# Refining a minibinder against a Streptomyces DUF3052 domain-containing protein

Target, the DUF3052 domain-containing protein: MADSTGLTLARRLGFRAGQVVMEIGYHDDVDQMLREDIENVTGQLMVDEEHRGWVDVVLLWHRQDDGDLADILADAIPPLADEGYVLILTPQPGREGHVARYAIVEALPATTLAQDPTELGDWTVLRLVGPRTKY

Starting binder: SNIEELKEELEEEIKSGNLPEDKRQEIDILIPEDEDGLDVPFLIFFKDKKDPDDFDFALKIALPKGDPEEYVEENKEEIKEEVEDAVDYWLENQ

In silico complex, binder last:
Amino acid sequence: MADSTGLTLARRLGFRAGQVVMEIGYHDDVDQMLREDIENVTGQLMVDEEHRGWVDVVLLWHRQDDGDLADILADAIPPLADEGYVLILTPQPGREGHVARYAIVEALPATTLAQDPTELGDWTVLRLVGPRTKY
Amino acid sequence: SNIEELKEELEEEIKSGNLPEDKRQEIDILIPEDEDGLDVPFLIFFKDKKDPDDFDFALKIALPKGDPEEYVEENKEEIKEEVEDAVDYWLENQ
Repeated sequence: MADSTGLTLARRLGFRAGQVVMEIGYHDDVDQMLREDIENVTGQLMVDEEHRGWVDVVLLWHRQDDGDLADILADAIPPLADEGYVLILTPQPGREGHVARYAIVEALPATTLAQDPTELGDWTVLRLVGPRTKY
Repeated sequence: SNIEELKEELEEEIKSGNLPEDKRQEIDILIPEDEDGLDVPFLIFFKDKKDPDDFDFALKIALPKGDPEEYVEENKEEIKEEVEDAVDYWLENQ
């Protein structure tokens, strides 16, 4: 049995107590259980794009019609603290708004690593580690 | 070409390194065409298949505007070091 509490999912995605998480691309199609689990694990609400200061994780919900992914990523990565990362979530293949993982990689900034593809309900998740992180 | 040589050298170095055997053969170097310019990113995929949506790990390397063959010729060792570092990071986090 996969742990159905959602806290296991947030921990498997790397969330930890005290992290500041910036959420981008929120709409009513997001996985609300995952959002709640993340906030329960971190102990605080996610911040939006008006947040000033460093963040530990950017949680990016992205659909094909949400705009230019390269521009979105270029704005999402600079706020990341050392060892911070982006989790990009796109609809599963075959669902409306799906973005192929290849297209995500093409949109990345220079020296960005994409890894650990994961399926999560109606979404796929990809972890993006930028140049600020020593790899 | 210099790009083909780099791909062959990377494949050989990865094959002789610590990469698990089931991942050793799938380096795909892609230079996407920019319809309006010369901003050409250098993409390296590590896949167990050629399907772009089925990769374990991908690295994007910045390619400055200009001739990609010349850039690779002048920067081959730095590119190889960056790829090796990324592979080591990925393997440490498996």

All structures and binding outcomes here were computed, not measured.

## Design 1: P41I

P41I ranked higher than the start and became the incumbent. Neither side chain, on the binder's second strand, steadily touched the target, but neighboring contacts shifted: binder Phe42 replaced Leu43 against target Val105, and binder Ile44 replaced Phe45 against target Tyr102. Removing proline may have let the strand settle differently.

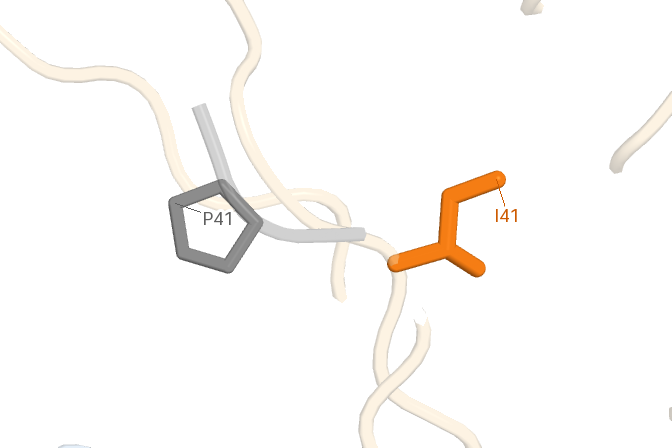
P41I, with the old binder overlaid on the new pose: old side chain gray, new orange, and target residues, blue elsewhere, too distant to draw. Throughout, dashed lines are the polar contacts of just the one model drawn; the text follows the consensus of the predictions, so the two can differ.

## Design 2: K60Y

K60Y was predicted to be very harmful. From the binder's third strand, lysine had lain against target Leu108 and hydrogen-bonded to the backbone of Glu106 and Leu108. Tyrosine gave no reliable pose, probably because a rigid ring could not stand in for a flexible chain tipped with an amine.

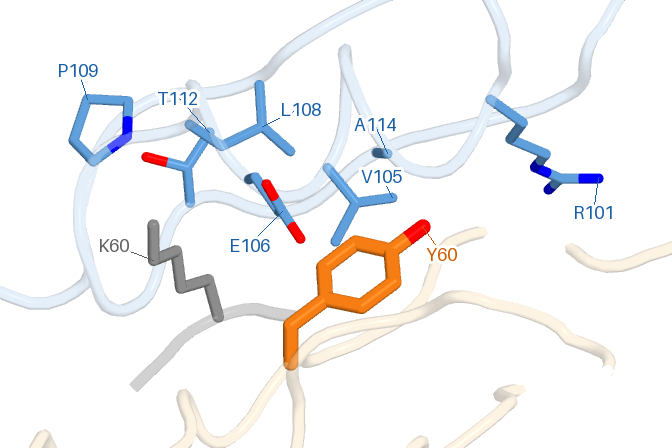
K60Y beside target Val105, Glu106 and Leu108.

## Design 3: F57A, L59F, D85E, Y89E

Together, F57A, L59F, D85E and Y89E ranked far lower. Binder Phe57, Leu59 and Tyr89 had surrounded target Leu113, while binder Asp85 and Tyr89 touched target Tyr135. The new complex could not be modelled confidently; disruption of that hydrophobic cluster was a plausible cause.

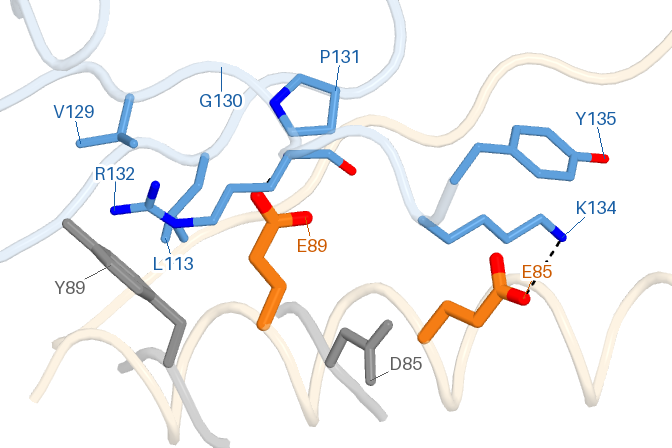
Y89E and D85E near target Leu113, Val129 and Tyr135.

## Design 4: L59R

L59R alone ranked far below the incumbent. The third-strand leucine had rested on target Leu113, and with arginine the binder's placement became uncertain. A charged group was presumably costly to bury there.

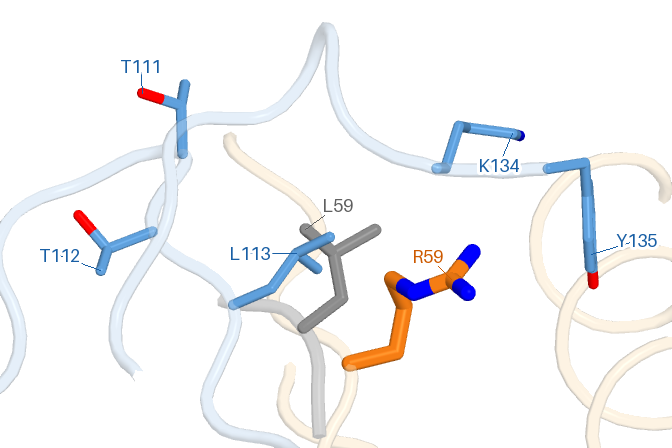
L59R with target Thr111, Leu113 and Tyr135.

## Design 5: K15Q, I31D, A62S

K15Q, I31D and A62S were jointly predicted to be helpful and were carried forward. Binder positions 15 and 31 made no lasting target contact, and Ser62 only grazed target Ala110, where alanine had packed. The benefit may have been indirect: target Tyr102 gained a hydrogen bond from binder Asp28 and packing from Ile41, although binder Phe42 and Ile44 lost contacts.

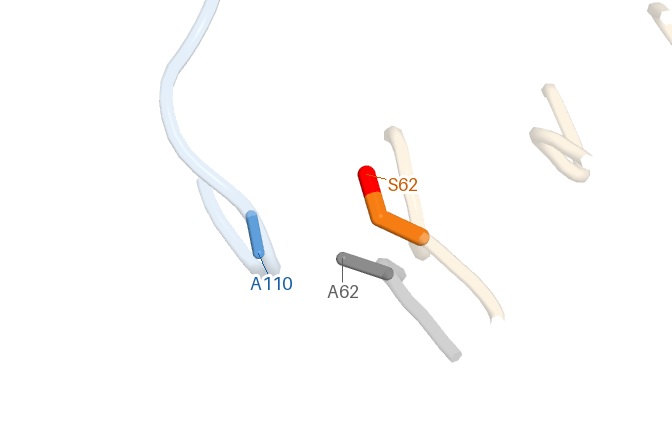
A62S next to target Ala110.

## Design 6: K60R

The change K60R ranked far lower. Arginine kept the contacts with target Leu108 but lost the hydrogen bonds to the backbone of target Glu106 and Thr112, and packing around target Tyr102 thinned. Positive charge was apparently insufficient; the broader guanidinium group probably fitted poorly.

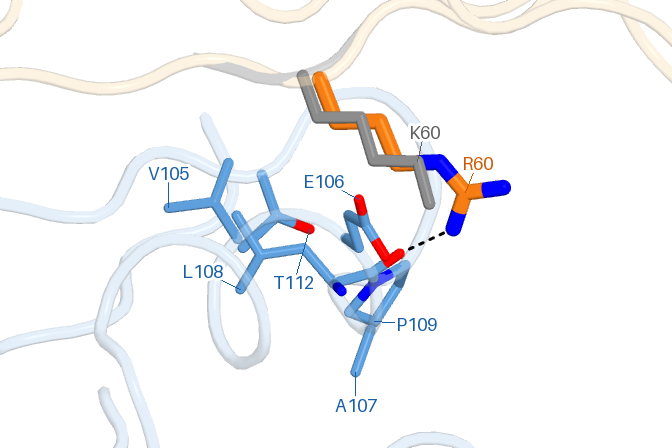
K60R among target Glu106, Leu108 and Thr112.

## Design 7: L43Y, L59V, E82L

Combining L43Y, L59V and E82L was predicted to be very harmful. Binder residue 43 moved from target Tyr102 to Val105, and binder residues 59 and 82 lost target Thr111. Binder Asp28, Leu30 and Ile41 also let go of target Tyr102. Both the target's helix and its strand thus lost contacts, but no single change could be blamed.

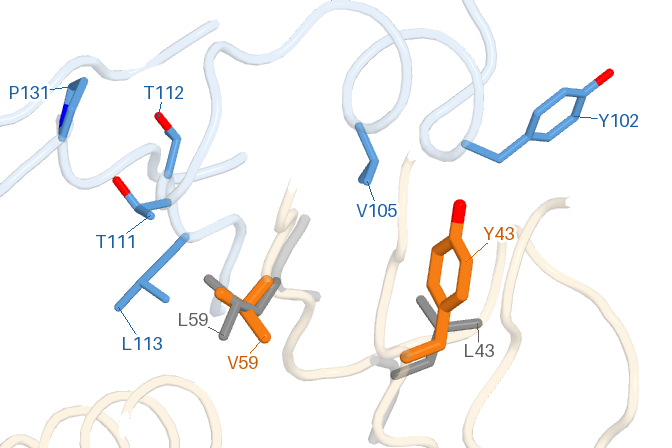
L59V and L43Y with target Tyr102, Val105, Thr111 and Leu113.

## Design 8: I41V, A58L, L59S, E82N

With I41V, A58L, L59S and E82N, the design ranked far lower and found no dependable pose. Binder Ala58 had touched target Val105 while pairing its backbone with target Ala114. Leucine might have crowded that pairing, or Ser59 might have left target Leu113 poorly covered.

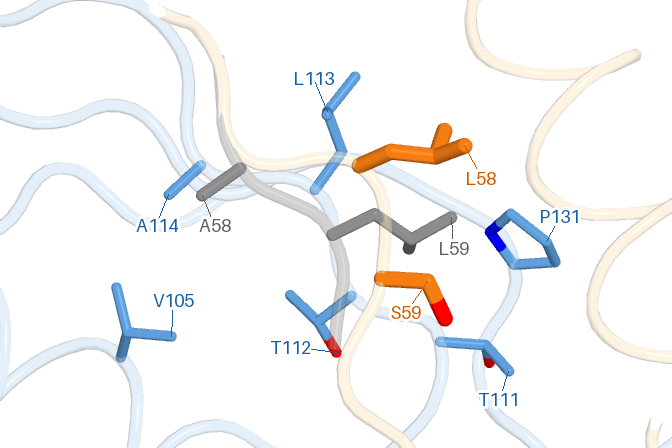
A58L and L59S near target Val105, Leu113 and Ala114.

## Design 9: L30V, G37Y, E74K, E82L

L30V, G37Y, E74K and E82L ranked far higher, giving a new incumbent. On the binder's second helix, Glu82 had touched only target Thr111; leucine also reached Thr133 and Tyr135. Binder Val30 largely withdrew from the target, and positions 37 and 74 made no steady contact.

Nonpolar packing by Leu82 was the most visible explanation, but it was not isolated. The same change had made no stable contact in design 7, so its effect seemed to depend on its neighbors.

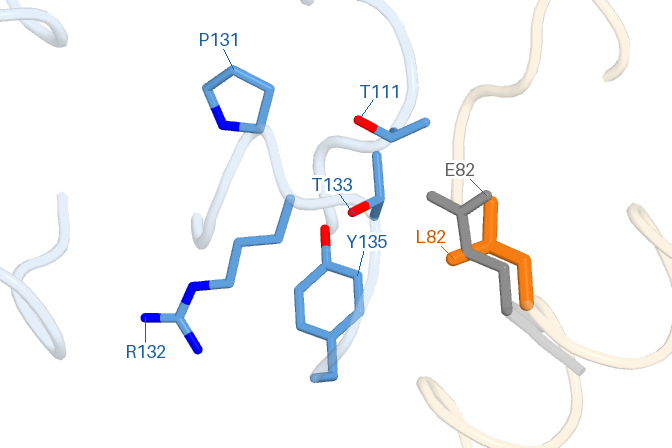
E82L with target Thr111, Thr133 and Tyr135.

## Design 10: D85I

D85I was predicted to be strongly harmful. Aspartate had only brushed target Lys134 and Tyr135, whereas isoleucine brushed Leu113 and Gln115. Binder Leu82 and Ala86 lost target Tyr135, suggesting that this lightly engaged position influenced how the second helix sat.

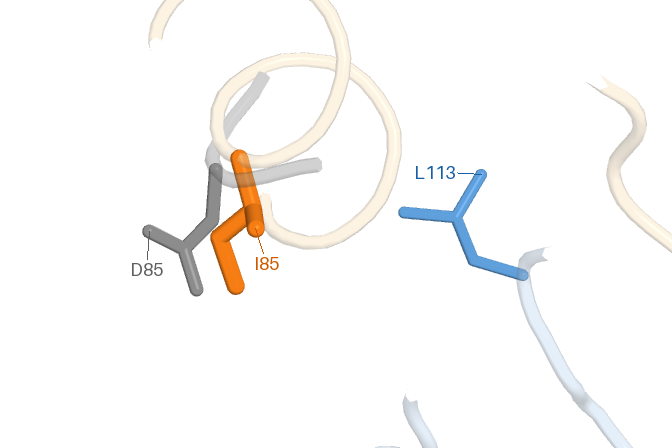
D85I near target Leu113, with the old binder overlaid on the new pose.

## Design 11: K60Q

K60Q ranked far lower, and no trustworthy pose emerged. Glutamine, shorter than lysine and neutral, probably could not reproduce its hydrogen bonds to the backbone of target Glu106 and Leu108.

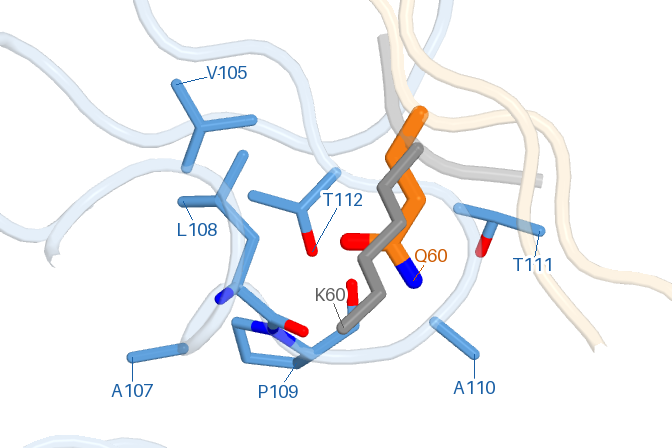
K60Q beside target Val105, Leu108 and Thr112.

## Design 12: D34G, F45M

The pair D34G and F45M ranked higher and joined the incumbent. Neither binder position, in a loop and the second strand respectively, held a target contact just before or after the change, so the contacts did not explain the gain.

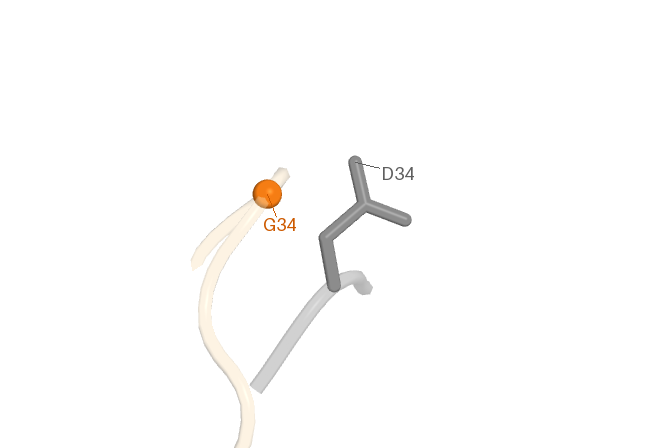
D34G, with no target residue near enough to draw.

## Design 13: D53F, L59V, I61S

D53F, L59V and I61S together ranked far lower. Binder Asp53, in a loop, had hydrogen-bonded to the backbone of target Arg101 and Tyr102; phenylalanine merely lay against Tyr102. Binder Val59 kept leucine's partners, while Ser61 lost a marginal contact. A new salt bridge from binder Asp54 to target Arg101 apparently did not compensate, as binder Asp28, Ile41 and Leu43 left target Tyr102.

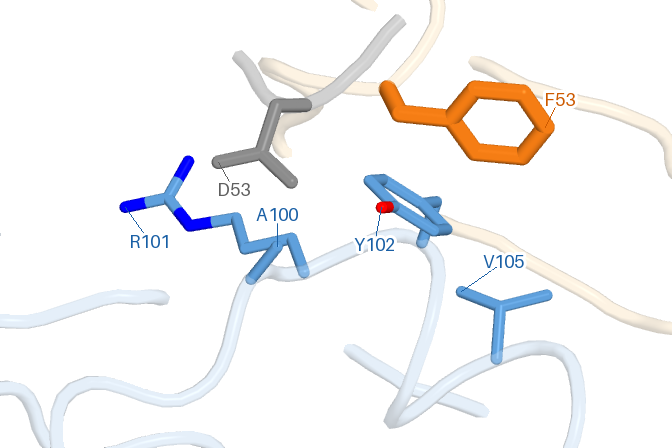
D53F with target Ala100, Arg101 and Tyr102.

## Design 14: L43K, D56L, F57I, L82F

The set L43K, D56L, F57I and L82F was predicted to be very harmful. Binder positions 43, 56 and 57 retained their partners, but Phe82 lost target Thr133 and Tyr135. A poorly fitting ring may have contributed, as may the charge of binder Lys43 against target Tyr102.

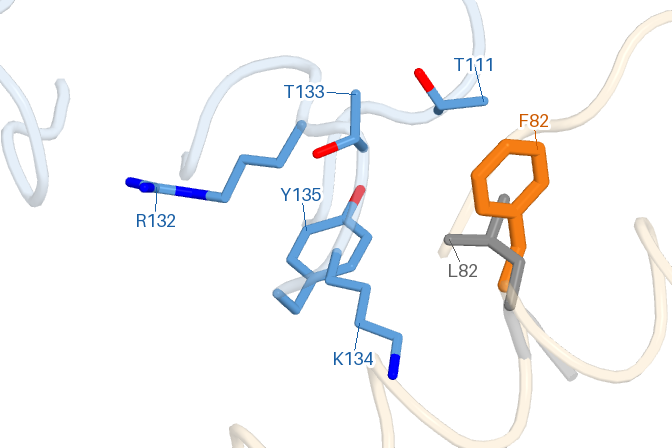
L82F near target Thr111, Thr133 and Tyr135.

## Design 15: D56E, F57L, L82I

D56E, F57L and L82I ranked lower than the incumbent. Binder Glu56 preserved the backbone pairing with target Asp116, but binder Leu57 and Ile82 only skimmed the target, and Ile82 no longer reached target Thr133 or Tyr135. Shape seemed to matter beyond hydrophobicity.

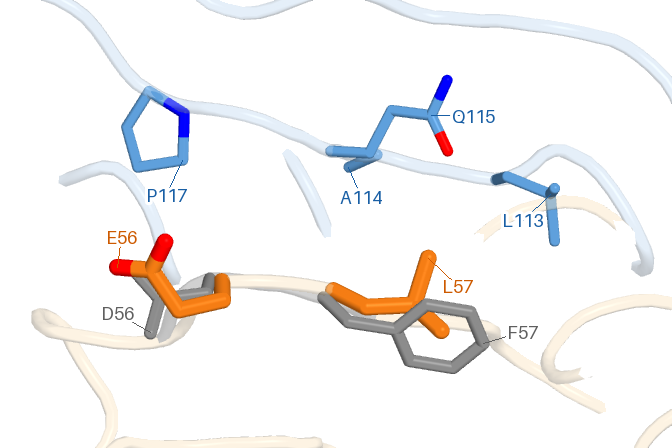
D56E and F57L along target Leu113, Ala114 and Gln115.

## Design 16: D53I, D85T

D53I with D85T ranked far lower. Neither new side chain held onto the target, so the hydrogen bonds to target Arg101 and Tyr102 vanished, and binder Tyr89 also lost target Leu113 and Val129. Either change could have been responsible.

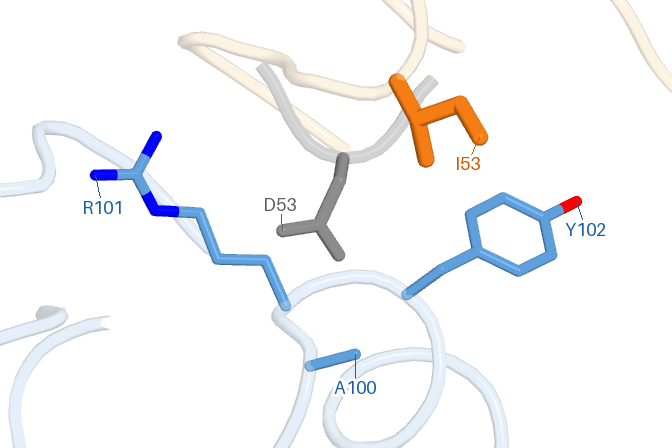
D53I beside target Ala100, Arg101 and Tyr102.

## What the predictions favored

Design 12 was the overall best and ranked far higher than the start, carrying K15Q, L30V, I31D, D34G, G37Y, P41I, F45M, A62S, E74K and E82L.

Final binder: SNIEELKEELEEEIQSGNLPEDKRQEIDIVDPEGEDYLDVIFLIMFKDKKDPDDFDFALKISLPKGDPEEYVEKNKEEIKELVEDAVDYWLENQ

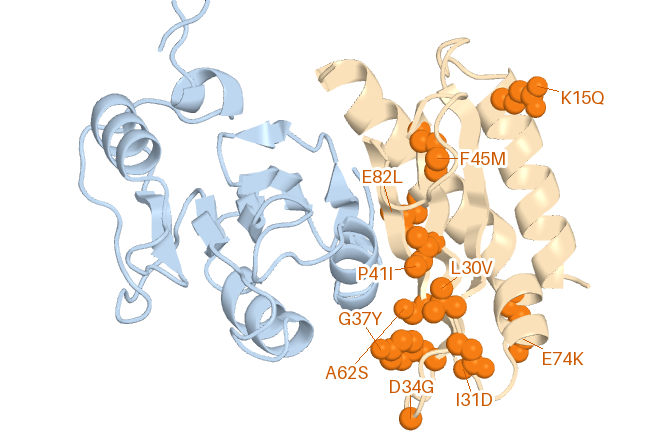
The final complex, with the target pale blue, the binder pale orange and side chains that differ from the start as orange spheres.

The predictions favored a binder strand whose residues 56, 58 and 60 paired with the backbone of target Asp116, Ala114 and Thr111. Binder Lys60 had the clearest support, since tyrosine, arginine and glutamine each ranked far lower. Single changes also argued against arginine at binder position 59 and isoleucine at 85.

The remaining preferences rested largely on combined changes. At the target helix, the models favored binder Asp53 accepting backbone hydrogen bonds, Asp28 bonding to target Tyr102, and nonpolar binder Ile41, Leu43, Phe55 and small Ala58 packing nearby. Binder Phe57, Leu59 and Tyr89 covered target Leu113, while binder Leu82 reached target Tyr135. By these predictions, the things to avoid were proline at binder position 41, hydrophobic replacements for Asp53 or Asp85, polar or smaller side chains over target Leu113, and aromatic or beta-branched substitutes for binder Leu82.